The target is methylated-DNA--protein-cysteine methyltransferase from Rhodospirillales.

Target sequence: MDTAEVTIDSPFGALLLRASDEAITRLTWLMEEDGALRHAPNASRPLERPNSPAHKLLAEATRQLEAYFEGTLRDFALPLAPAGTAFQRRVWHEMAKIPYGETMTYGQLADKSDSVARAVGGACGANPIPIIIPCHRVLGGGGKLGGFSGGLGPDSKRALLEHEGVLTPGFGF

Starting nanobody, numbered sequentially rather than by an antibody scheme: QVQLQESGGGLVQAGGSLRLSCAASGSIGSKNWMTWYRQAPGKQREWVATMDADGRTLYASSVEGRFTLSRDNAKNTVYLQMNSLKPEDTAVYYCNLFEGITRYWGQGTQVTVSS

The two are predicted to dock like this:
């Protein structure tokens, strides 16, 4: 059960991060009512247990995310507990191995997960911890961008790939 | 494959000390988090102390100042030095390792503190 949350500003919009006392469990974009990205986070709710393991974990996750946004961290080192089926967790496990600045096709990820591309695509879309579990690094065949469930959808995926040097900034679609 | 083995538990008088070890066998990466939990009879498992991937340590308020984590990377072993032990520290102590999404547990080692 999640026992803490924190809001983090980022170049990709404000993010809500949730943790249990054991692990990070969820990362979501905060959106304005009109569907735009929020760029200044609302005040976070008061923490119920300010020195709990969950709060310390969120503080470290915040530090790593800020370093990622600044371009000084490429590999997250955090305990992760994304809720899902055994199949979904297998896919997320393989997805997490894709290095910064590299990509994999849905078909390649399916081979590593003993599955097929359509089923793997569903699992990618269900990823509860985007950015840290790098679903943005999974592309369609022929370099097609594919879908993305967070933020502004494909636009946020493209922004993350530009940040990592996979795409050239200003590359249009 | 990673297996965790705790050791160092036992019976000690209040005010005494013990050092628990958690040795990881098999191939582990450098990006792991090692956590000690404890569980007294009839109680929920509780967090004791964590060492993150960079070696930073974090302690429950009930043990801060009395317990100290350290690591020997050559032996893939994390130690929990427990000083000034109290009867309420009596529990089975479990070691846990997280590497990304993958979690490993040890079998536990009993610590008993007599008054």
């Amino acid at each position: 059960m999640d026992t803490a949350e924190v809001t983090i500003d980022s170049p990709f919009g404000a993010l809500l991060l949730r943790a249990s006392d054991e692990a990070i469990t969820r990362l979501t974009w905060l959106m304005e009512e009109d569907g735009a990205l929020r760029h200044a986070p609302n005040a976070s709710r008061p923490l119920e247990r300010p020195n709990s393991p969950a709060h310390k974990l969120l503080a470290e996750a915040t530090r790593q995310l800020e370093a990622y946004f600044e371009g000084t961290l490429r590999d997250f080192a955090l305990p992760l507990a994304p809720a899902g089926t055994a199949f979904q967790r297998r896919v997320w496990h393989e997805m997490a191995k894709i290095p910064y600045g590299e990509t994999m096709t849905y078909g390649q990820l399916a081979d590593k997960s003993d599955s097929v591309a359509r089923a793997v695509g569903g699992a990618c879309g269900a990823n509860p911890i985007p950015i840290i579990i790098p679903c943005h690094r999974v592309l369609g065949g022929g370099g097609k961008l594919g879908g993305f469930s967070g933020g502004l959808g494909p636009d946020s995926k493209r922004a993350l790939l530009e940040h990592e040097g996979v795409l050239t900034p200003g590359f249009g679609f | 494959q990673v297996q965790l083995q705790e050791s160092g538990g036992g019976l000690v008088q209040a005010g005494g000390s013990l050092r628990l070890s958690c040795a990881a066998s098999g191939s582990i990466g450098s990006k792991n988090w090692m956590t000690w939990y404890r569980q007294a009879p009839g109680k929920q498992r509780e967090w004791v102390a964590t060492m993150d991937a960079d070696g930073r340590t974090l302690y429950a308020s009930s043990v801060e100042g009395r317990f100290t984590l350290s690591r020997d990377n050559a032996k893939n072993t994390v130690y929990l030095q427990m000083n000034s032990l109290k009867p309420e520290d009596t529990a089975v102590y479990y070691c846990n390792l997280f590497e990304g999404i993958t979690r490993y547990w040890g079998q536990g080692t009993q610590v008993t503190v007599s008054s």

All structures and binding outcomes here are computational estimates, and none has been measured.

## Variant 1: Asp52 and Arg103

The nanobody takes leucine in place of Asp52 in CDR2 and lysine in place of Arg103 in CDR3. Asp52 sits near the like charge of target Glu60, while Arg103 forms a salt bridge with target Glu22.

By the model, this variant is more likely to bind than the start, and it becomes the incumbent, the design to beat. Leu52 rests against Glu60, Lys103 keeps the bridge, and binder Trp33 gains contact with target Ala77. Relief of charge repulsion is a plausible reason, though the swaps are not tested separately.

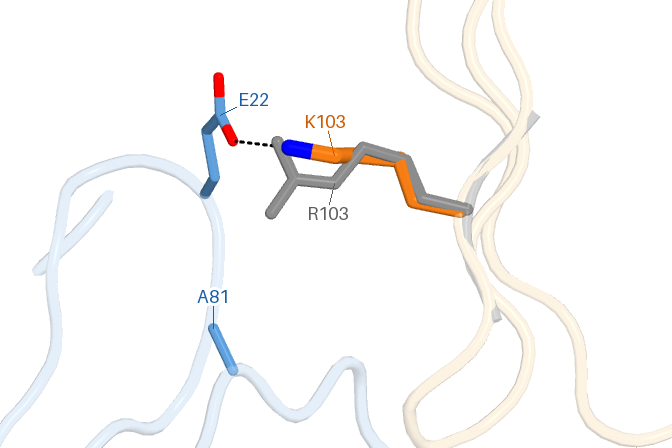
Lysine in place of Arg103 near target Glu22 and Ala81, with the old side chain gray, the new one orange and target residues blue. The close-ups each come from a single predicted structure, whose polar contacts are dashed; the discussion ignores those that don't recur across predictions.

## Variant 2: Arg56 and Gly100

Lysine goes in place of Arg56 in CDR2, and valine in place of Gly100 in CDR3. In the incumbent, Arg56 pairs with target Glu60 near the positive target Arg63, and Gly100 makes a backbone-to-backbone hydrogen bond with target Leu80.

The model finds this variant far less likely to bind. Lys56 loses the salt bridge but stays near Arg63. Val100 lacks the hydrogen bond and only grazes the target. Both loops appear to lose their hold, so neither swap can take the blame alone.

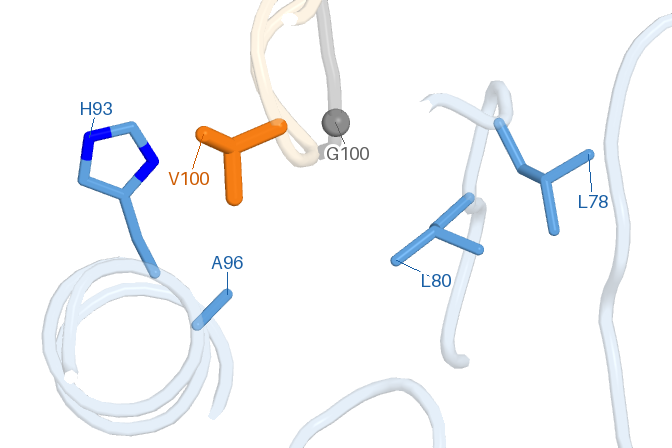
Valine in place of Gly100, with target Leu78, Leu80, His93 and Ala96.

## Variant 3: Lys31 and Phe98

This variant has aspartate in place of Lys31 in CDR1 and isoleucine in place of Phe98 in CDR3. Lys31 touches target Ala77 and forms a salt bridge with target Asp75. Phe98 lies against target Glu22, Ala23 and Pro79.

Binding is predicted to be much less likely, and the incumbent stays. The model cannot place the nanobody with confidence. An acid facing Asp75 could be repelled, and isoleucine may cover less of the surface beneath the ring.

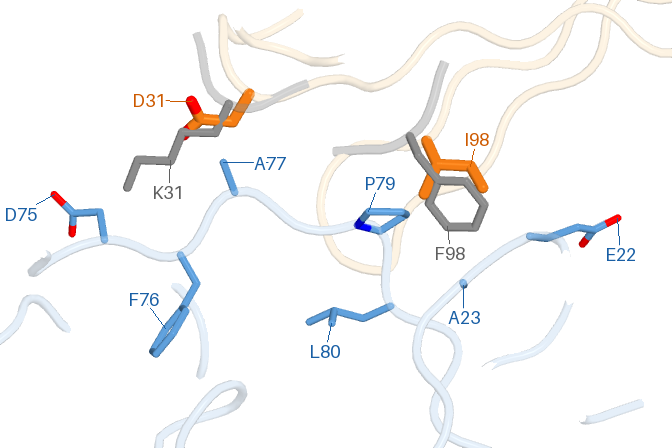
Isoleucine in place of Phe98 and aspartate in place of Lys31, with target residues including Glu22, Asp75 and Pro79.

## Variant 4: Trp33 and Leu52

The swaps are tyrosine in place of Trp33 in CDR1 and phenylalanine in place of Leu52. Trp33 spans target Leu57, Glu60, Ala77, Leu78 and Pro79 and hydrogen-bonds to the Ala77 backbone. Leu52 also touches Glu60.

This pair is far less likely to bind, by the model, and no reliable pose emerges. Tyrosine probably cannot reproduce both the breadth of the indole ring and the position of its hydrogen bond donor, although the bulkier Phe52 could also interfere.

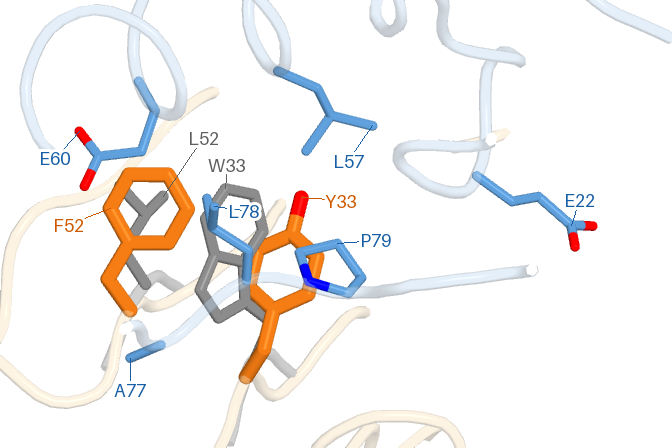
Tyrosine in place of Trp33 and phenylalanine in place of Leu52, with target residues including Leu57, Glu60 and Pro79.

## Variant 5: Gly100

Valine in place of Gly100 now comes alone. The glycine's contact is its backbone hydrogen bond with target Leu80.

The model rates the variant more likely to bind, making it the incumbent. The hydrogen bond survives, and both Val100 and binder Phe98 now pack against Leu80, so added nonpolar contact may explain the gain. Variant 2's loss therefore seems to involve Lys56, alone or in combination with the valine.

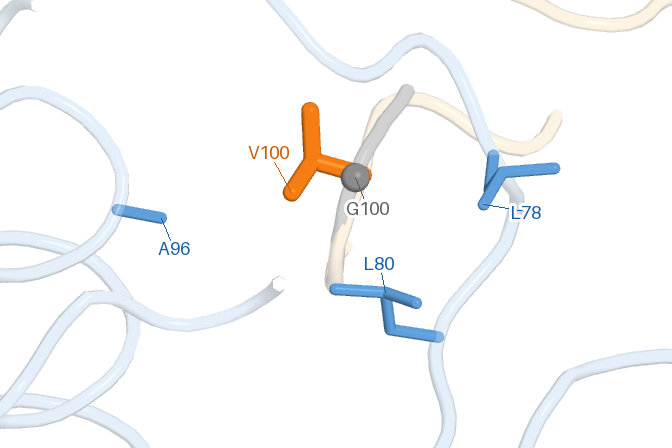
Valine in place of Gly100, beside target Leu78, Leu80 and Ala96.

## Variant 6: Lys31 and Arg56

Next come glutamate in place of Lys31 and serine in place of Arg56. The old residues form salt bridges with target Asp75 and Glu60, respectively.

The result is much less likely to bind, by the model, and is dropped. Its placement is too uncertain to read contacts from. Removing two positive charges and adding a negative one plausibly suits these acidic target residues poorly.

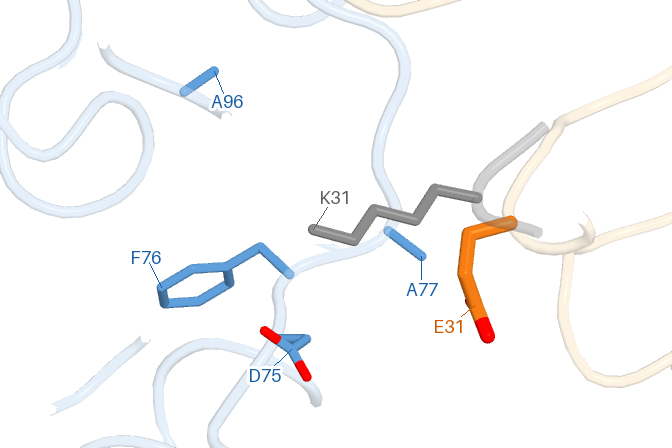
Glutamate in place of Lys31, with the variant laid onto the earlier pose near target Asp75, Phe76 and Ala77.

## Variant 7: Phe98 and Ile101

CDR3 receives histidine in place of Phe98 and phenylalanine in place of Ile101. Phe98 meets target Glu22, Ala23, Pro79 and Leu80, while Ile101 meets target Leu80, Pro82, Trp92 and His93.

The modelled chance of binding hardly moves, so the incumbent stands. Phe101 keeps the isoleucine's partners and adds target Ala96 and Ile133, but His98 retains only Pro79, and CDR1 loses some packing. Gains and losses may cancel.

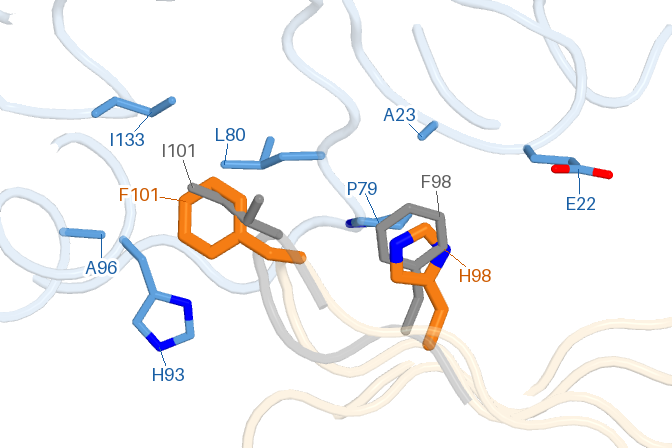
Phenylalanine in place of Ile101 and histidine in place of Phe98, with target residues including Pro79, His93 and Ile133.

## Variant 8: Trp33 and Arg56

Arginine in place of Trp33 is paired with glutamine in place of Arg56. Trp33 covers the patch around target Leu57, Leu78 and Pro79, and Arg56 bridges to target Glu60.

By the model, binding becomes far less likely, with no dependable arrangement of the two proteins. A flexible, charged arginine seems a poor substitute for a broad ring on this largely nonpolar patch, though its effect is not isolated.

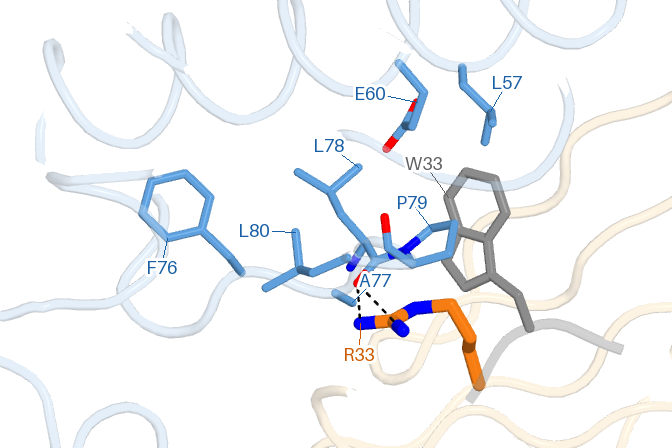
Arginine in place of Trp33, with target residues including Leu57, Glu60, Leu78 and Pro79.

## Variant 9: Leu58 and Thr102

This variant puts glutamate in place of Leu58 in CDR2 and aspartate in place of Thr102 in CDR3. Leu58 only brushes target Lys56, and Thr102 scarcely reaches target His93.

It is more likely to bind, by the model, and both swaps enter the incumbent. Glu58 packs against Lys56 and Asp102 hydrogen-bonds to His93, while binder Trp33 loses its packing on target Ala77. Turning marginal contacts into firmer polar ones probably helps.

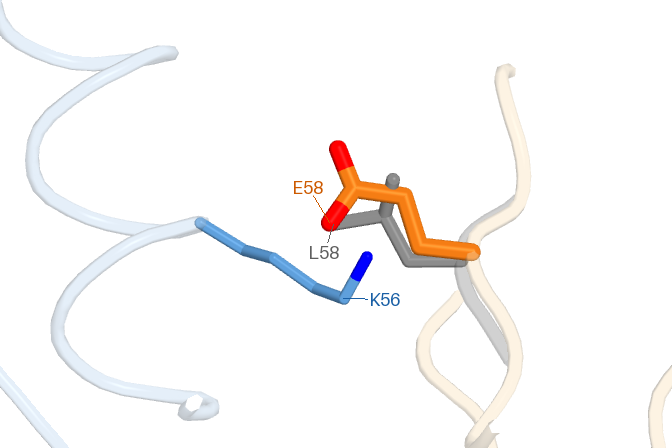
Glutamate in place of Leu58, beside target Lys56.

## Variant 10: Leu52 and Val100

Asparagine goes in place of Leu52, which leans on target Glu60, and isoleucine in place of Val100, whose backbone bonds to target Leu80.

The model judges this variant less likely to bind. Ile100 keeps the bond and packs against Leu80, but binder Phe98 loses that partner. Asn52 hardly reaches Glu60, and binder Asp54 now lies near that like charge. Poorer contact around Glu60 or crowding near Leu80 could be responsible.

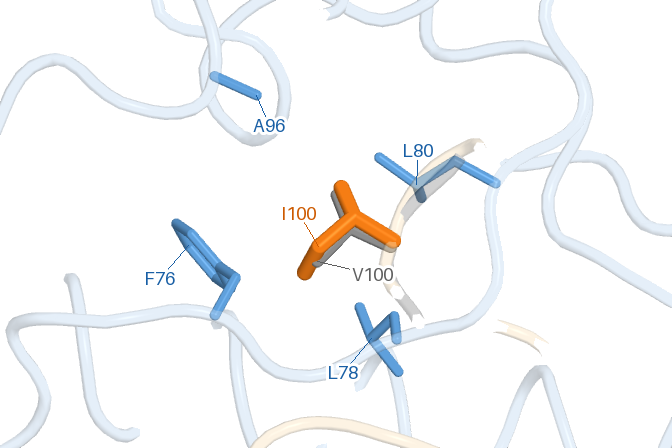
Isoleucine in place of Val100, with target Phe76, Leu78, Leu80 and Ala96.

## Variant 11: Glu58

Leucine returns in place of Glu58, which lies against target Lys56.

The variant is about as likely to bind as the incumbent, by the model, so Glu58 stays. Leucine again makes only glancing contact with Lys56. Since undoing this swap costs so little, Asp102 is the likelier source of variant 9's gain.

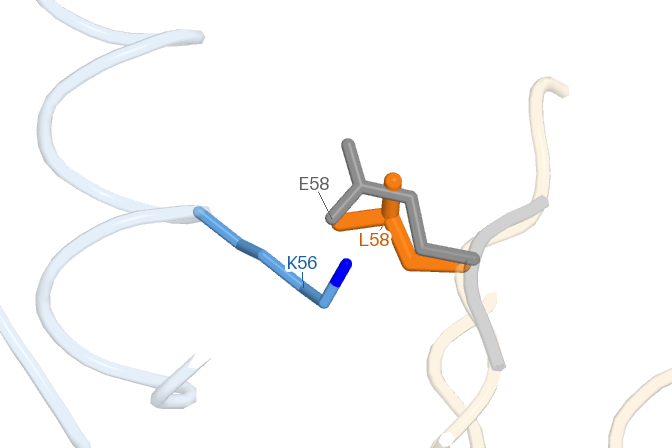
Leucine in place of Glu58, beside target Lys56.

## Variant 12: Ala53 and Asp102

The swaps are glycine in place of Ala53 in CDR2 and glutamine in place of Asp102. Ala53 skims target Ala77, and Asp102 hydrogen-bonds to target His93.

The prediction makes binding much less likely. Gln102 touches His93 without the hydrogen bond, Gly53 has no stable contact, and binder Phe98 loses target Leu80. The missing bond may matter, but glycine could also loosen CDR2.

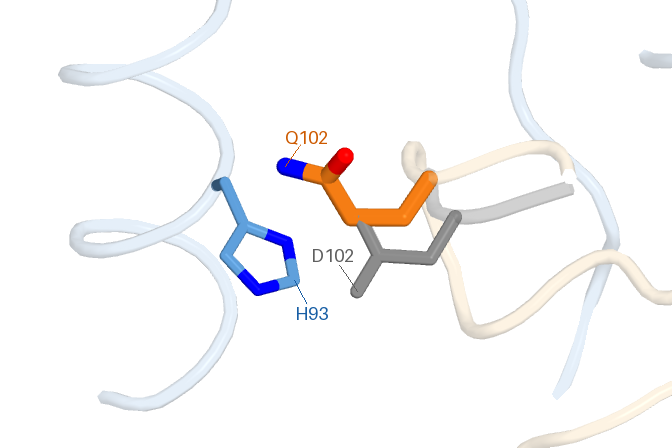
Glutamine in place of Asp102, beside target His93.

## Variant 13: Val100

Alanine is tried in place of Val100, which shares a backbone hydrogen bond with target Leu80.

The model sees essentially the same likelihood of binding, and valine is retained. Ala100 preserves the bond. Binder Phe98 loses Leu80, while binder Trp33 gains target Ala77 and binder Ile101 gains target Ile133. A small nonpolar side chain appears sufficient here.

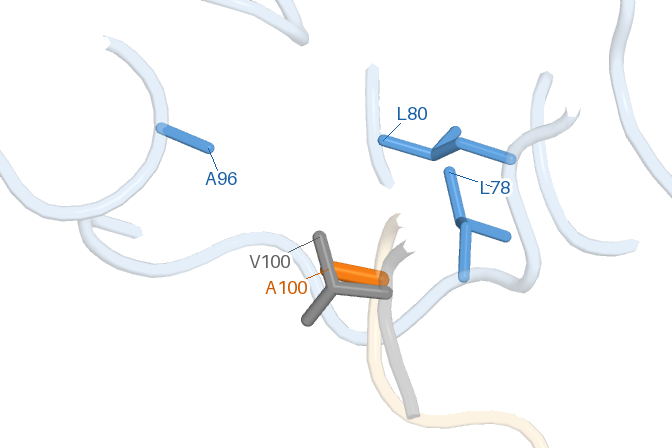
Alanine in place of Val100, with target Leu78, Leu80 and Ala96.

## Variant 14: Phe98 and Lys103

CDR3 takes tryptophan in place of Phe98 and arginine in place of Lys103. Phe98 contacts target Glu22, Ala23, Pro79 and Leu80, and Lys103 pairs with Glu22.

Binding is about equally likely by the model, leaving the incumbent unchanged. Trp98 adds contact with target Ala81 and a hydrogen bond to the Leu80 backbone, and the contacts do not explain why this brings no gain. Arg103 keeps the salt bridge, suggesting that either positive residue serves.

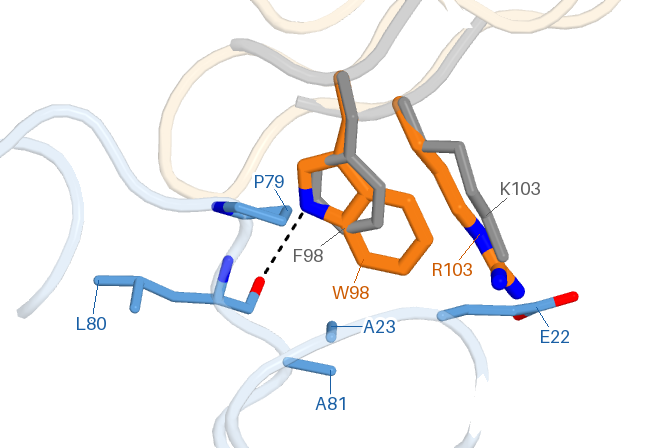
Tryptophan in place of Phe98 and arginine in place of Lys103, with target Glu22, Ala23, Pro79, Leu80 and Ala81.

## Variant 15: Lys31

The single swap is tryptophan in place of Lys31, which rests on target Asp75 and Ala77.

This variant is far less likely to bind, by the model. Trp31 finds no lasting partner, and binder Phe98 loses target Leu80. Here the cost belongs to position 31 alone: a slender, positive side chain probably fits beside Asp75 in a way that a bulky ring cannot.

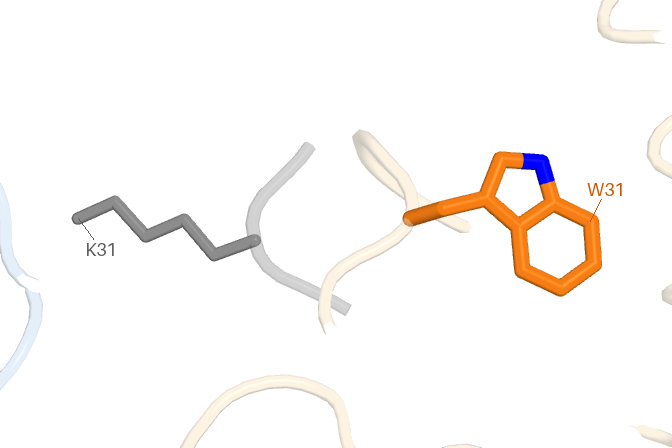
Tryptophan in place of Lys31, with the old binder laid onto the new pose.

## Variant 16: Lys31 and Ala53

Leucine goes in place of both Lys31 and Ala53. Lys31 contacts target Asp75 and Ala77, while Ala53 only grazes Ala77.

The modelled likelihood of binding falls sharply. Leu53 does pack against Ala77, but Leu31 has no consistent contact, and binder Phe98 again loses target Leu80. Losing the lysine is a plausible cause, in line with variant 15, though added bulk at position 53 may contribute.

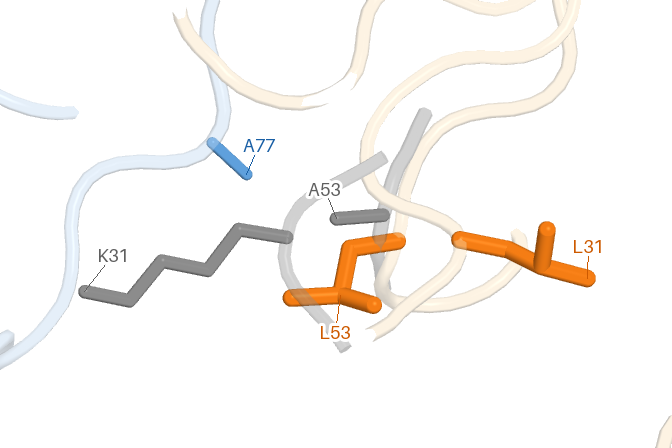
Leucine in place of both Lys31 and Ala53 near target Ala77, with the old binder laid onto the new pose.

## Variant 17: Tyr59

Valine comes in place of Tyr59, a CDR2 residue that just reaches target Lys56.

By the model, the variant is about as likely to bind as before, and tyrosine stays. Val59 makes no persistent contact, so this position seems peripheral to the interface.

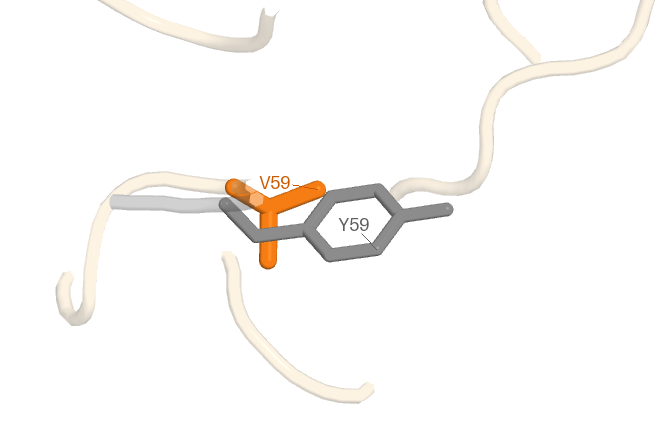
Valine in place of the binder's Tyr59.

## Variant 18: Arg56 and Phe98

Serine in place of Arg56 accompanies histidine in place of Phe98. Arg56 bridges to target Glu60 near target Arg63, and Phe98 covers target Glu22, Ala23, Pro79 and Leu80.

The predicted chance of binding is little changed, and the incumbent holds. Ser56 has no steady partner, while His98 touches Pro79 and hydrogen-bonds to the Leu80 backbone. Losing the bridge may be offset by escaping repulsion from Arg63, and the new bond may compensate for reduced packing. This tolerance points toward Glu31 as the main problem in variant 6, and suggests that a lost bridge alone does not explain variant 2.

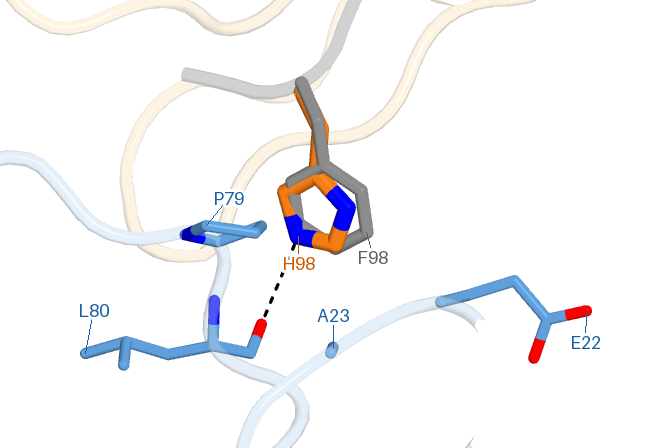
Histidine in place of Phe98, with target Glu22, Ala23, Pro79 and Leu80.

## What the predictions favor

The best design is variant 9, which the model finds far more likely to bind than the start, with a confidently predicted interface. It carries leucine in place of Asp52, glutamate in place of Leu58, valine in place of Gly100, aspartate in place of Thr102 and lysine in place of Arg103.

Final sequence: QVQLQESGGGLVQAGGSLRLSCAASGSIGSKNWMTWYRQAPGKQREWVATMLADGRTEYASSVEGRFTLSRDNAKNTVYLQMNSLKPEDTAVYYCNLFEVIDKYWGQGTQVTVSS

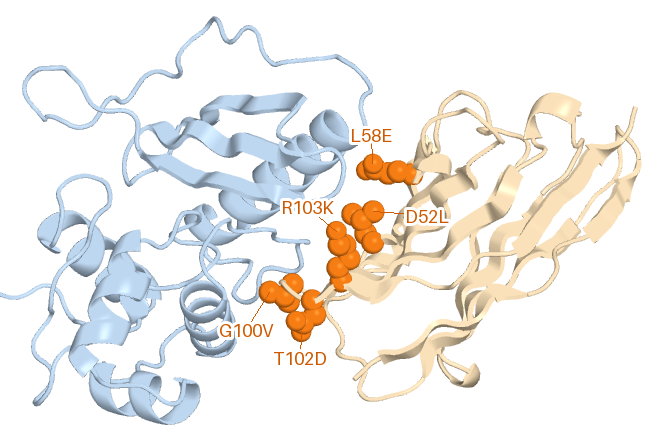
The final complex, with the target pale blue, the binder pale orange and side chains that differ from the start as orange spheres.

In CDR1, the predictions favor lysine at 31 beside target Asp75, and tryptophan at 33 across target Leu57, Leu78 and Pro79. Every variant replacing either fares far worse, although only position 31 is tested alone. In CDR2, they favor leucine at 52 against target Glu60 and retaining alanine at 53, both on the evidence of paired swaps. Binder positions 58 and 59 look permissive, and 56 can accept serine in at least one combination.

In CDR3, they favor an aromatic ring at 98 over target Pro79, and valine or alanine at 100 with its backbone bonded to target Leu80. The loop is completed by a sizeable nonpolar residue at 101 against target Pro82 and Trp92, aspartate at 102 for target His93, and a positive charge at 103 for target Glu22. The unchanged framework adds Arg45 against Glu22 and Trp47 against target Pro53 and Lys56.

The predictions argue against acids facing target Asp75 or Glu60, and against swaps that give up the hydrogen bonds to target Leu80 or His93.